# Nanobody design against a MerR-like DNA binding protein

The target is a MerR-like DNA binding protein from Actinoplanes auranticolor.

Target sequence: MYIAGMDAVGPELSSLCRAVRDLLEAQERLIATLNARGMLDSRASGVLAALDQLKAEADETRRLADTHPVGC

Starting nanobody, numbered sequentially along the chain: QVKLEESGGGLVQAGRSLRLSCAASEHTFSDYNMGWFRQAPGKERESVAVILSRSGITSYADSVKGRFTISRDNAKKTLYLQMNSLKPEDTAVYYCAAGKGAAIAARSWGQGTQVTVSS

The predicted pose of the binder on its target:
Amino acid sequence: MYIAGMDAVGPELSSLCRAVRDLLEAQERLIATLNARGMLDSRASGVLAALDQLKAEADETRRLADTHPVGC
Amino acid sequence: QVKLEESGGGLVQAGRSLRLSCAASEHTFSDYNMGWFRQAPGKERESVAVILSRSGITSYADSVKGRFTISRDNAKKTLYLQMNSLKPEDTAVYYCAAGKGAAIAARSWGQGTQVTVSS
């Protein structure tokens, strides 16, 4: 069950958090693929980091819209 | 920030099994991607197995697939590596790693635990 508060924050913020969740799951699939190919090392961190930055930006957007923010 | 302690290494005959453990101190343990890496003498450190925090997907290097199993116990904040059918080429120092998002690929490593497989 999702946190009940997701419904209270409105559909636009819920859509942002779902999109971020989907992107983070894609990052995990990339990590798994890189590991299977022997490529999960420091060279991979730059390729993966774009999704970390996107999540940080989404969390900040949510924080600005909410007085008691919960990150995505 | 996450303190990790590896254990369970040792000297073992080829064909036998070992289970490595990695104890973590972080209360949000379940949020971390985690993995095992190893470094043999004269070789670069390589990833062995990872378990992803959101999906639960596990991934293995081809050299260990079918023989090694990664698992985690969130209540005990412990990561495991079950190593079956050990071969001399599995001889290495094994390191536990944890990271949110991309950090799993660039983590600093602790002391590790030595696994030596004799024929």
């Amino acid at each position: 069950m999702y946190i009940a508060g997701m419904d209270a924050v409105g559909p636009e913020l819920s859509s942002l958090c779902r999109a971020v969740r989907d992107l983070l799951e894609a990052q995990e699939r990339l990590i798994a693929t890189l590991n299977a190919r022997g490529m999960l090392d420091s060279r991979a961190s730059g390729v993966l980091a774009a999704l970390d930055q996107l999540k940080a930006e989404a969390d900040e957007t949510r924080r600005l819209a909410d007085t008691h923010p919960v990150g995505c | 920030q996450v303190k990790l302690e590896e254990s369970g290494g040792g000297l073992v005959q080829a064909g036998r099994s070992l289970r490595l453990s990695c104890a973590a101190s972080e209360h949000t343990f379940s949020d971390y991607n985690m993995g095992w890496f190893r470094q043999a003498p004269g070789k670069e450190r390589e990833s062995v197995a990872v378990i992803l925090s959101r999906s639960g997907i596990t991934s293995y290097a081809d050299s260990v697939k079918g023989r090694f199993t990664i698992s985690r116990d969130n209540a005990k904040k412990t990561l495991y590596l079950q190593m079956n059918s050990l071969k001399p080429e599995d001889t290495a120092v094994y390191y536990c790693a944890a990271g949110k998002g991309a950090a799993i690929a660039a983590r600093s490593w602790g002391q590790g635990t030595q696994v030596t497989v004799s024929s």

All structures and binding effects described here, however plausible, are computed predictions and have not been measured.

## Binder positions near the target's I31 and N35

The first mutant carries G101->Y in the binder's CDR3, where the glycine only grazes the target's Q27, I31 and D52. It ranks far lower than the starting design and has no reliable predicted placement on the target. Glycine allows backbone shapes that other residues resist, and the loop may depend on that freedom.

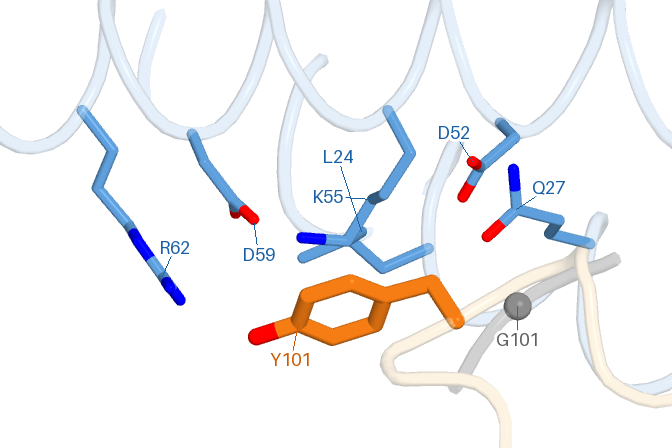
G101->Y near the target's Q27, D52 and K55, with the old side chain in gray, the new one in orange and target residues in blue. Each close-up shows one of several predicted models, with close polar atoms joined by dashes; the text follows the consensus of the predictions, so the two can differ.

L52->F changes a CDR2 leucine that rests against the target's E28 and I31. This mutant also ranks far lower, and its binding mode is uncertain. Both side chains are hydrophobic, so the likely problem is the shape of the rigid ring.

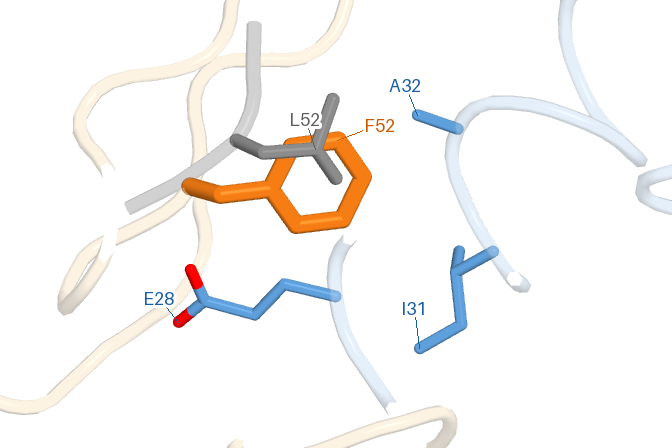
L52->F beside the target's E28, I31 and A32.

S59->D replaces a CDR2 serine that sits against the target's A32 and N35, hydrogen bonding to the backbone of A32 and, through both its own backbone and its side chain, to N35. The result ranks far lower, with no dependable model of the complex. Aspartate adds charge and cannot donate a hydrogen bond as the hydroxyl does, which probably makes it a poor match here.

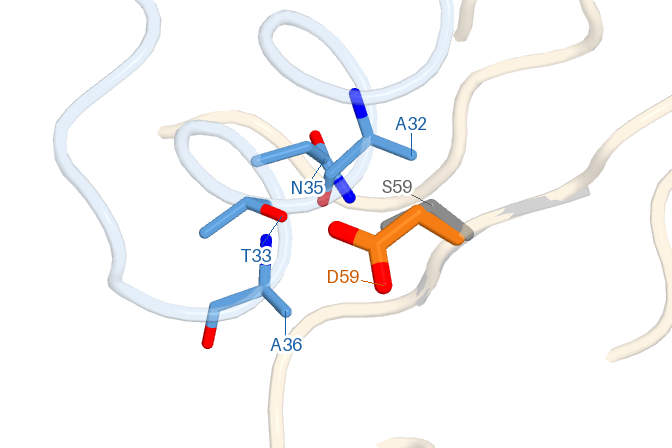
S59->D, overlaid on the earlier pose, with the target's A32, N35 and A36.

## CDR2 position 54 and CDR3 position 102

The next mutant combines N33->R in CDR1, R54->L in CDR2 and A106->Q in CDR3. The binder's R54 lies against the target's L24 and E28 and bonds to E28 through its backbone, while N33 only brushes E28 and I31, and A106 brushes S45. The combination ranks far lower. No trustworthy pose emerges, and the drop cannot be assigned to one mutation.

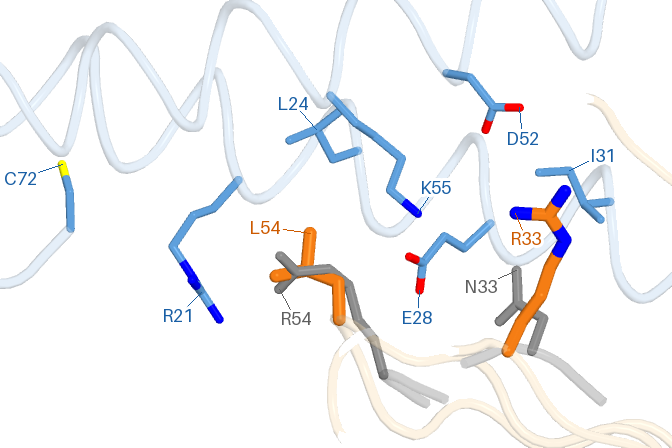
R54->L and N33->R with the target's R21, L24, E28 and I31.

R54->F, G101->A and A102->P come together. Besides R54 and the lightly engaged G101, this alters a CDR3 alanine that contacts the target's L48 and A49 and forms a backbone hydrogen bond to D52. The mutant ranks far lower and cannot be placed with confidence. Proline has no backbone NH to offer D52, which is one possible cause, as is the loss of the glycine.

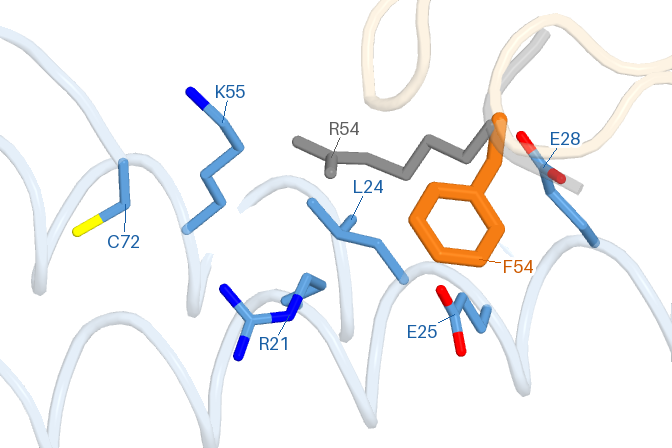
R54->F, overlaid on the earlier pose, with the target's R21, L24, E25 and E28.

A102->F alone puts a large ring in place of that alanine beside the target's L48, A49 and D52. It ranks lower than the starting design, which is still the running best. The ring reaches Q27, L30, I31, L48, L51 and D52, and the backbone bond to D52 survives. However, the binder's I104 loses the target's I31, and its A105 loses S45. The ring seems to gain its contacts at its neighbors' expense.

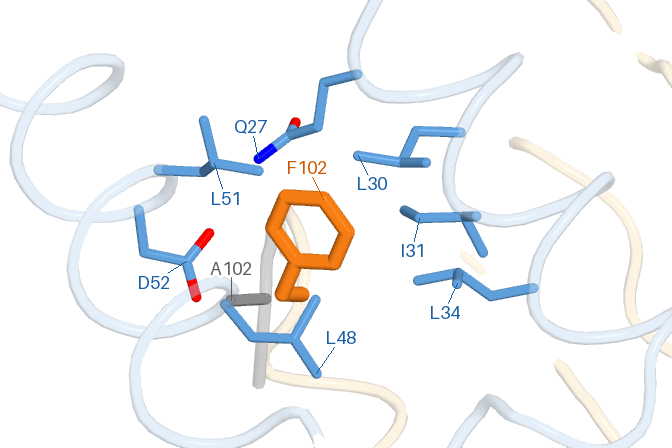
A102->F among the target's Q27, L30, I31, L48, L51 and D52.

A102->F returns alongside R54->V and R107->W. The old A102 touches the target's L48, A49 and D52, R54 touches L24 and E28, and R107 in CDR3 has no lasting contact. This mutant ranks higher and becomes the running best, so all three mutations carry forward.

The binder shifts on the target. Its F102 now lies against Q27, E28, I31, L51 and K55, still bonded to D52, while V54 contacts R21, L24 and E28 and makes backbone hydrogen bonds to R21 and E28. The binder's S55 gains the target's E25, I57 gains R29, and the K100 backbone bonds to K55. I104 and A105 again lose I31 and S45, with I104 now at L40. Since A102->F alone ranks lower, the gain needs one or both of the other mutations. A compact valine may let CDR2 settle closer to the target's helix, but an indirect effect of W107, which makes no steady contact, cannot be excluded.

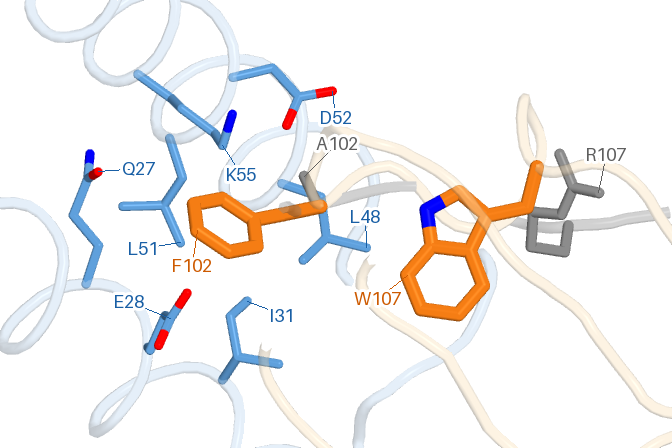
A102->F and R107->W, shown with the target's Q27, E28, I31, L51, D52 and K55.

V54->M, G56->A and F102->L are applied to this new running best. The binder's V54 engages the target's R21, L24 and E28, G56 in CDR2 skims E28, and F102 spans Q27, E28, I31, L51 and K55. The mutant ranks lower. M54 touches L24 and E25 and keeps the backbone bond to E28 but loses R21, and the binder's S55 loses E25. L102 keeps the ring's contacts except E28, while A56 still only skims E28. The looser fit in both loops probably explains the decline, though their shares are unknown.

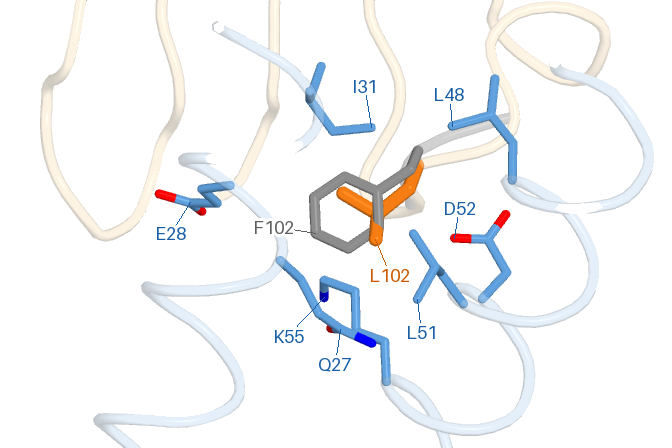
F102->L among the target's Q27, E28, I31, L51 and K55.

## The target surface from E28 to L40

S53->K, S59->L and I104->K alter a CDR2 serine in slight contact with the target's E28, the serine bonded to A32 and N35, and the CDR3 isoleucine resting on L40. Together they rank far lower, leaving the pose unresolved. Leucine cannot replace the hydroxyl's bonds, and a charged lysine is an unlikely partner for L40, so several causes are plausible.

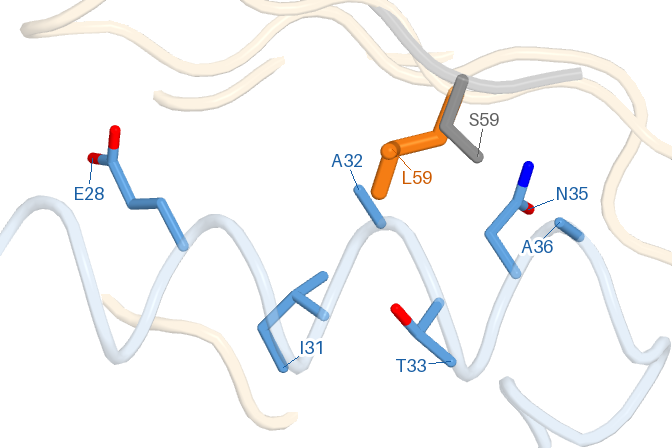
S59->L, overlaid on the earlier pose, with the target's A32, N35 and A36.

Next come L52->I, V54->S and G101->L. In the running best, the binder's L52 meets the target's E28 and I31, V54 meets R21, L24 and E28, and G101 just reaches D52 and K55. The ranking is far lower, and no convincing complex is predicted. Altered branching at 52, less hydrophobic surface at 54 and a less flexible backbone at 101 could each contribute.

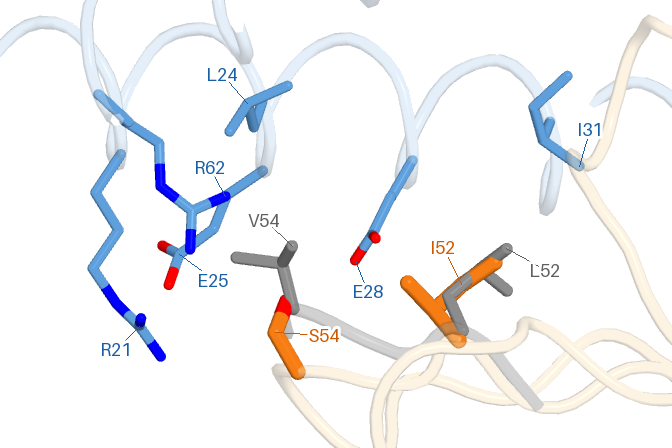
V54->S and L52->I, overlaid on the earlier pose, with the target's R21, L24, E28 and I31.

I104->G removes the binder side chain that leans on L40, a loop residue of the target. This mutant ranks far lower. The glycine holds no persistent contact with the target, suggesting that the hydrophobic contact matters. Added flexibility in CDR3 may be a further cost.

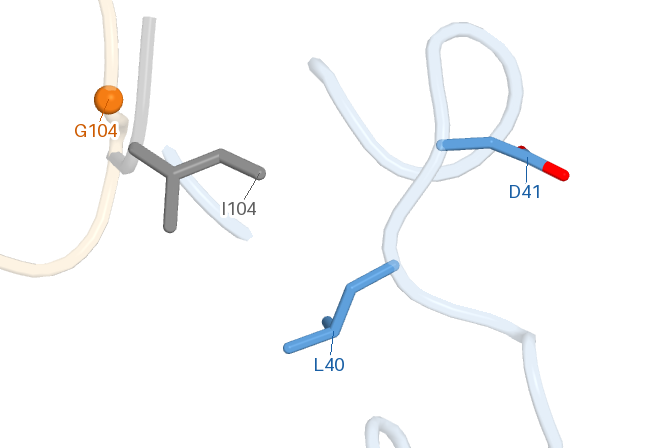
I104->G next to the target's L40 and D41.

L52->V shortens the binder's leucine at the target's E28 and I31. It too ranks far lower. The valine still touches E28 but no longer reaches I31, and the binder's V54 loses L24 and R21, including the backbone bond to R21. With both a larger and a smaller residue ranking far lower here, leucine appears to have the shape needed to seat CDR2.

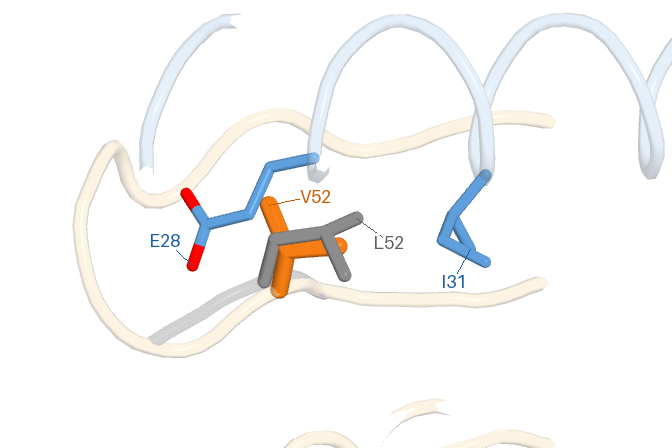
L52->V facing the target's E28 and I31.

With S59->Y, an aromatic residue replaces the small serine bonded to the target's A32 and N35. The mutant ranks far lower, and its position on the target is unclear. Tyrosine keeps a hydroxyl but probably holds it too far out to make the same bonds.

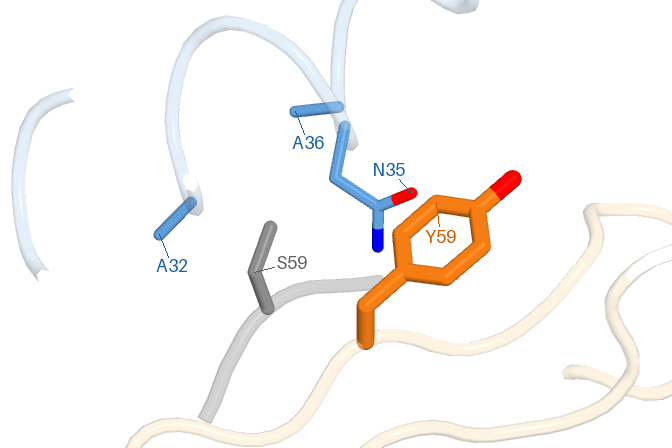
S59->Y beside the target's A32, N35 and A36.

## CDR2 and the CDR3 stretch from 101 to 104

I57->Y, G101->Y and F102->H change the binder's CDR2 contact with the target's R29, the glycine near D52 and K55, and the ring spanning Q27, E28, I31, L51 and K55. This mutant ranks far lower. Y57 adds a hydrogen bond to R29, and Y101 lies against D52, K55 and A56, so a large residue can physically fit at 101. But H102 touches only I31 and D52, and the backbone bond from the binder's K100 to the target's K55 disappears. The new contacts apparently do not make up for the changes in how CDR3 sits.

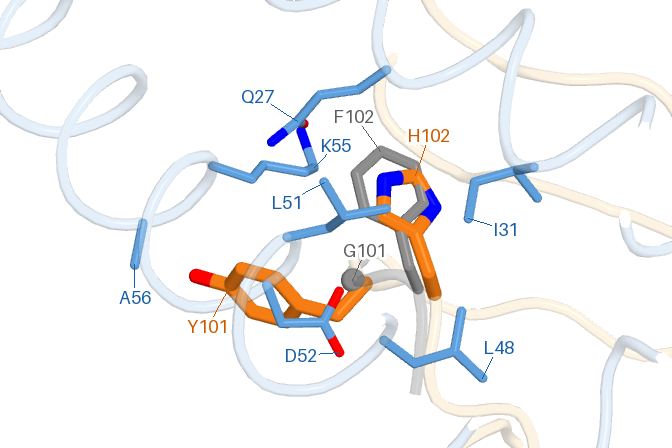
F102->H and G101->Y with the target's I31, D52, K55 and A56.

S59->G, G101->F and F102->G remove the binder's hydroxyl at the target's A32 and N35 and move the ring at I31 and L51 one position earlier, to the glycine near D52 and K55. The mutant ranks far lower, with no credible pose. It gives up both a hydrogen-bonding side chain and a broad hydrophobic contact, and either loss might be enough.

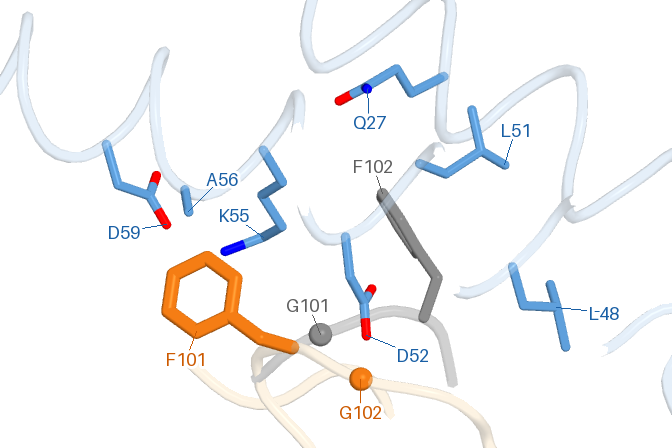
F102->G and G101->F, overlaid on the earlier pose, with the target's Q27, L51, D52 and K55.

S59->N offers the target's A32 and N35 an amide in place of the serine hydroxyl. It ranks far lower. The asparagine still bonds to N35 but loses A32, and the binder's S47 and V50 lose their hold on N35 while L52 loses I31. New hydrogen bonds form from the binder's D31 backbone to the target's K55, and from its S53 to E28, evidently without compensating. Even this modestly larger polar residue seems to push its neighbors off the helix.

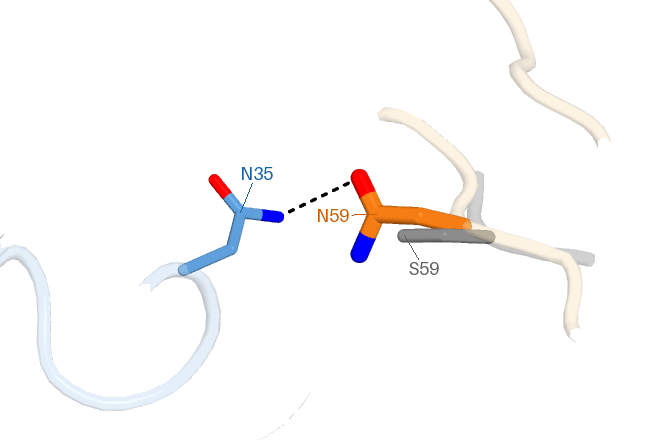
S59->N at the target's N35, with the earlier binder overlaid on the new pose.

Another mutant joins N33->E, S55->K and S59->E. The binder's N33 is only marginally in touch with the target's E28, S55 contacts E25 and bonds to E28 through backbone and side chain, and S59 holds A32 and N35. It ranks far lower, and the prediction settles on no reliable arrangement. Lysine might seem suited to E25 and E28, but any benefit is hidden in a mutant that replaces both bonded serines and brings a negative charge near E28.

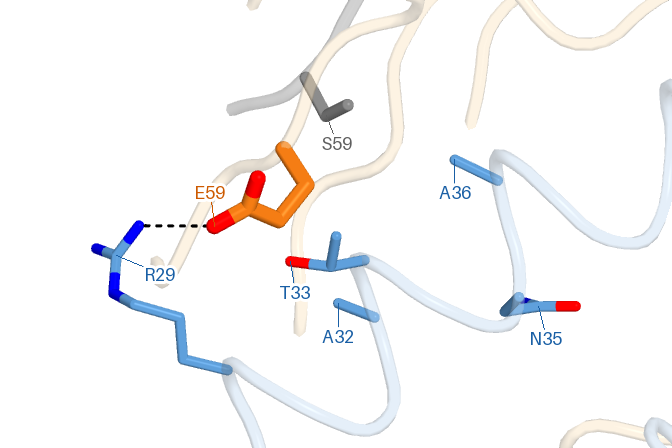
S59->E with the target's R29, A32, N35 and A36.

I104->P puts a cyclic side chain where the binder's isoleucine meets the target's L40. The mutant ranks higher and becomes the running best. Proline keeps the L40 contact, so the contacts at this position do not explain the gain. It may stiffen CDR3 in a suitable shape, which would also fit the much lower rank of glycine here.

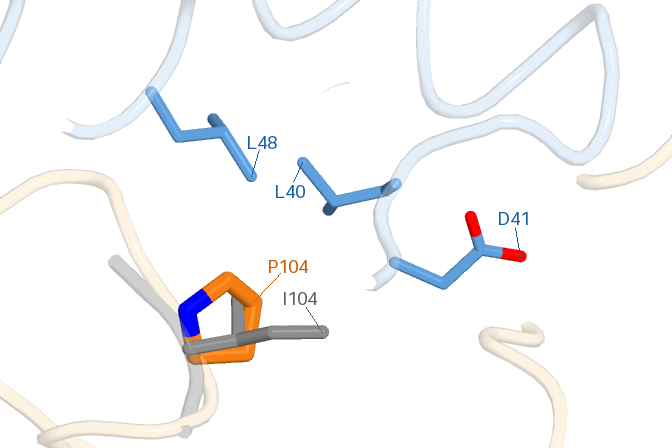
I104->P near the target's L40, D41 and L48.

## The assembled interface

The best design overall carries R54->V, A102->F, I104->P and R107->W. It ranks far higher than the starting design, and its interface is predicted with confidence.

Final sequence: QVKLEESGGGLVQAGRSLRLSCAASEHTFSDYNMGWFRQAPGKERESVAVILSVSGITSYADSVKGRFTISRDNAKKTLYLQMNSLKPEDTAVYYCAAGKGFAPAAWSWGQGTQVTVSS

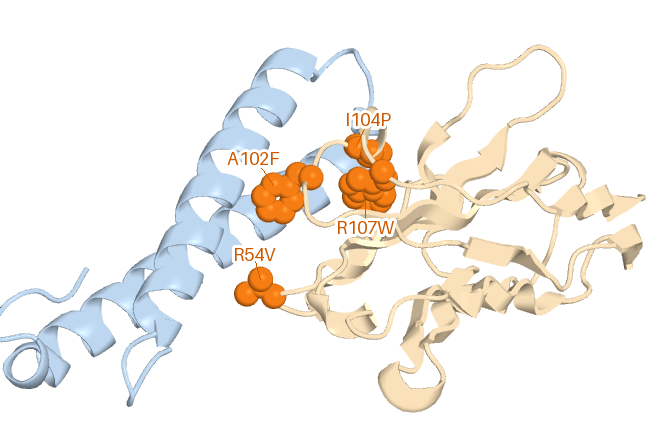
The final complex, with the target in pale blue, the binder in pale orange and side chains that differ from the start as orange spheres.

## What this target wants from a binder

Along the target's helix from R21 to N35, the predictions favor small and medium side chains that fit closely. The binder's L52 covers E28 and I31, V54 covers R21, L24, E25 and E28, and the backbone from S53 to S55 bonds to E28, as does the S55 hydroxyl. Position 59 favors serine for its bonds to A32 and N35, with the binder's V50 and framework S47 also holding N35.

In CDR3, the predictions favor phenylalanine at 102, between the target's I31 and L51, though only in the company of V54 and W107, whose separate roles are unresolved. The binder's backbone at 102 and 103 bonds to the target's D52, and at 100 to K55, while A103 rests on L48. Position 104 favors a nonpolar contact with L40, with proline the best of those tried.

The predictions argue against resizing the binder's L52, replacing S59 or stripping the side chain from 104. They also favor keeping G101 despite its slight contact, since every mutant that replaces it ranks far lower, although only tyrosine is tested alone. Extra contacts from a larger residue are best avoided when they cost its neighbors their own.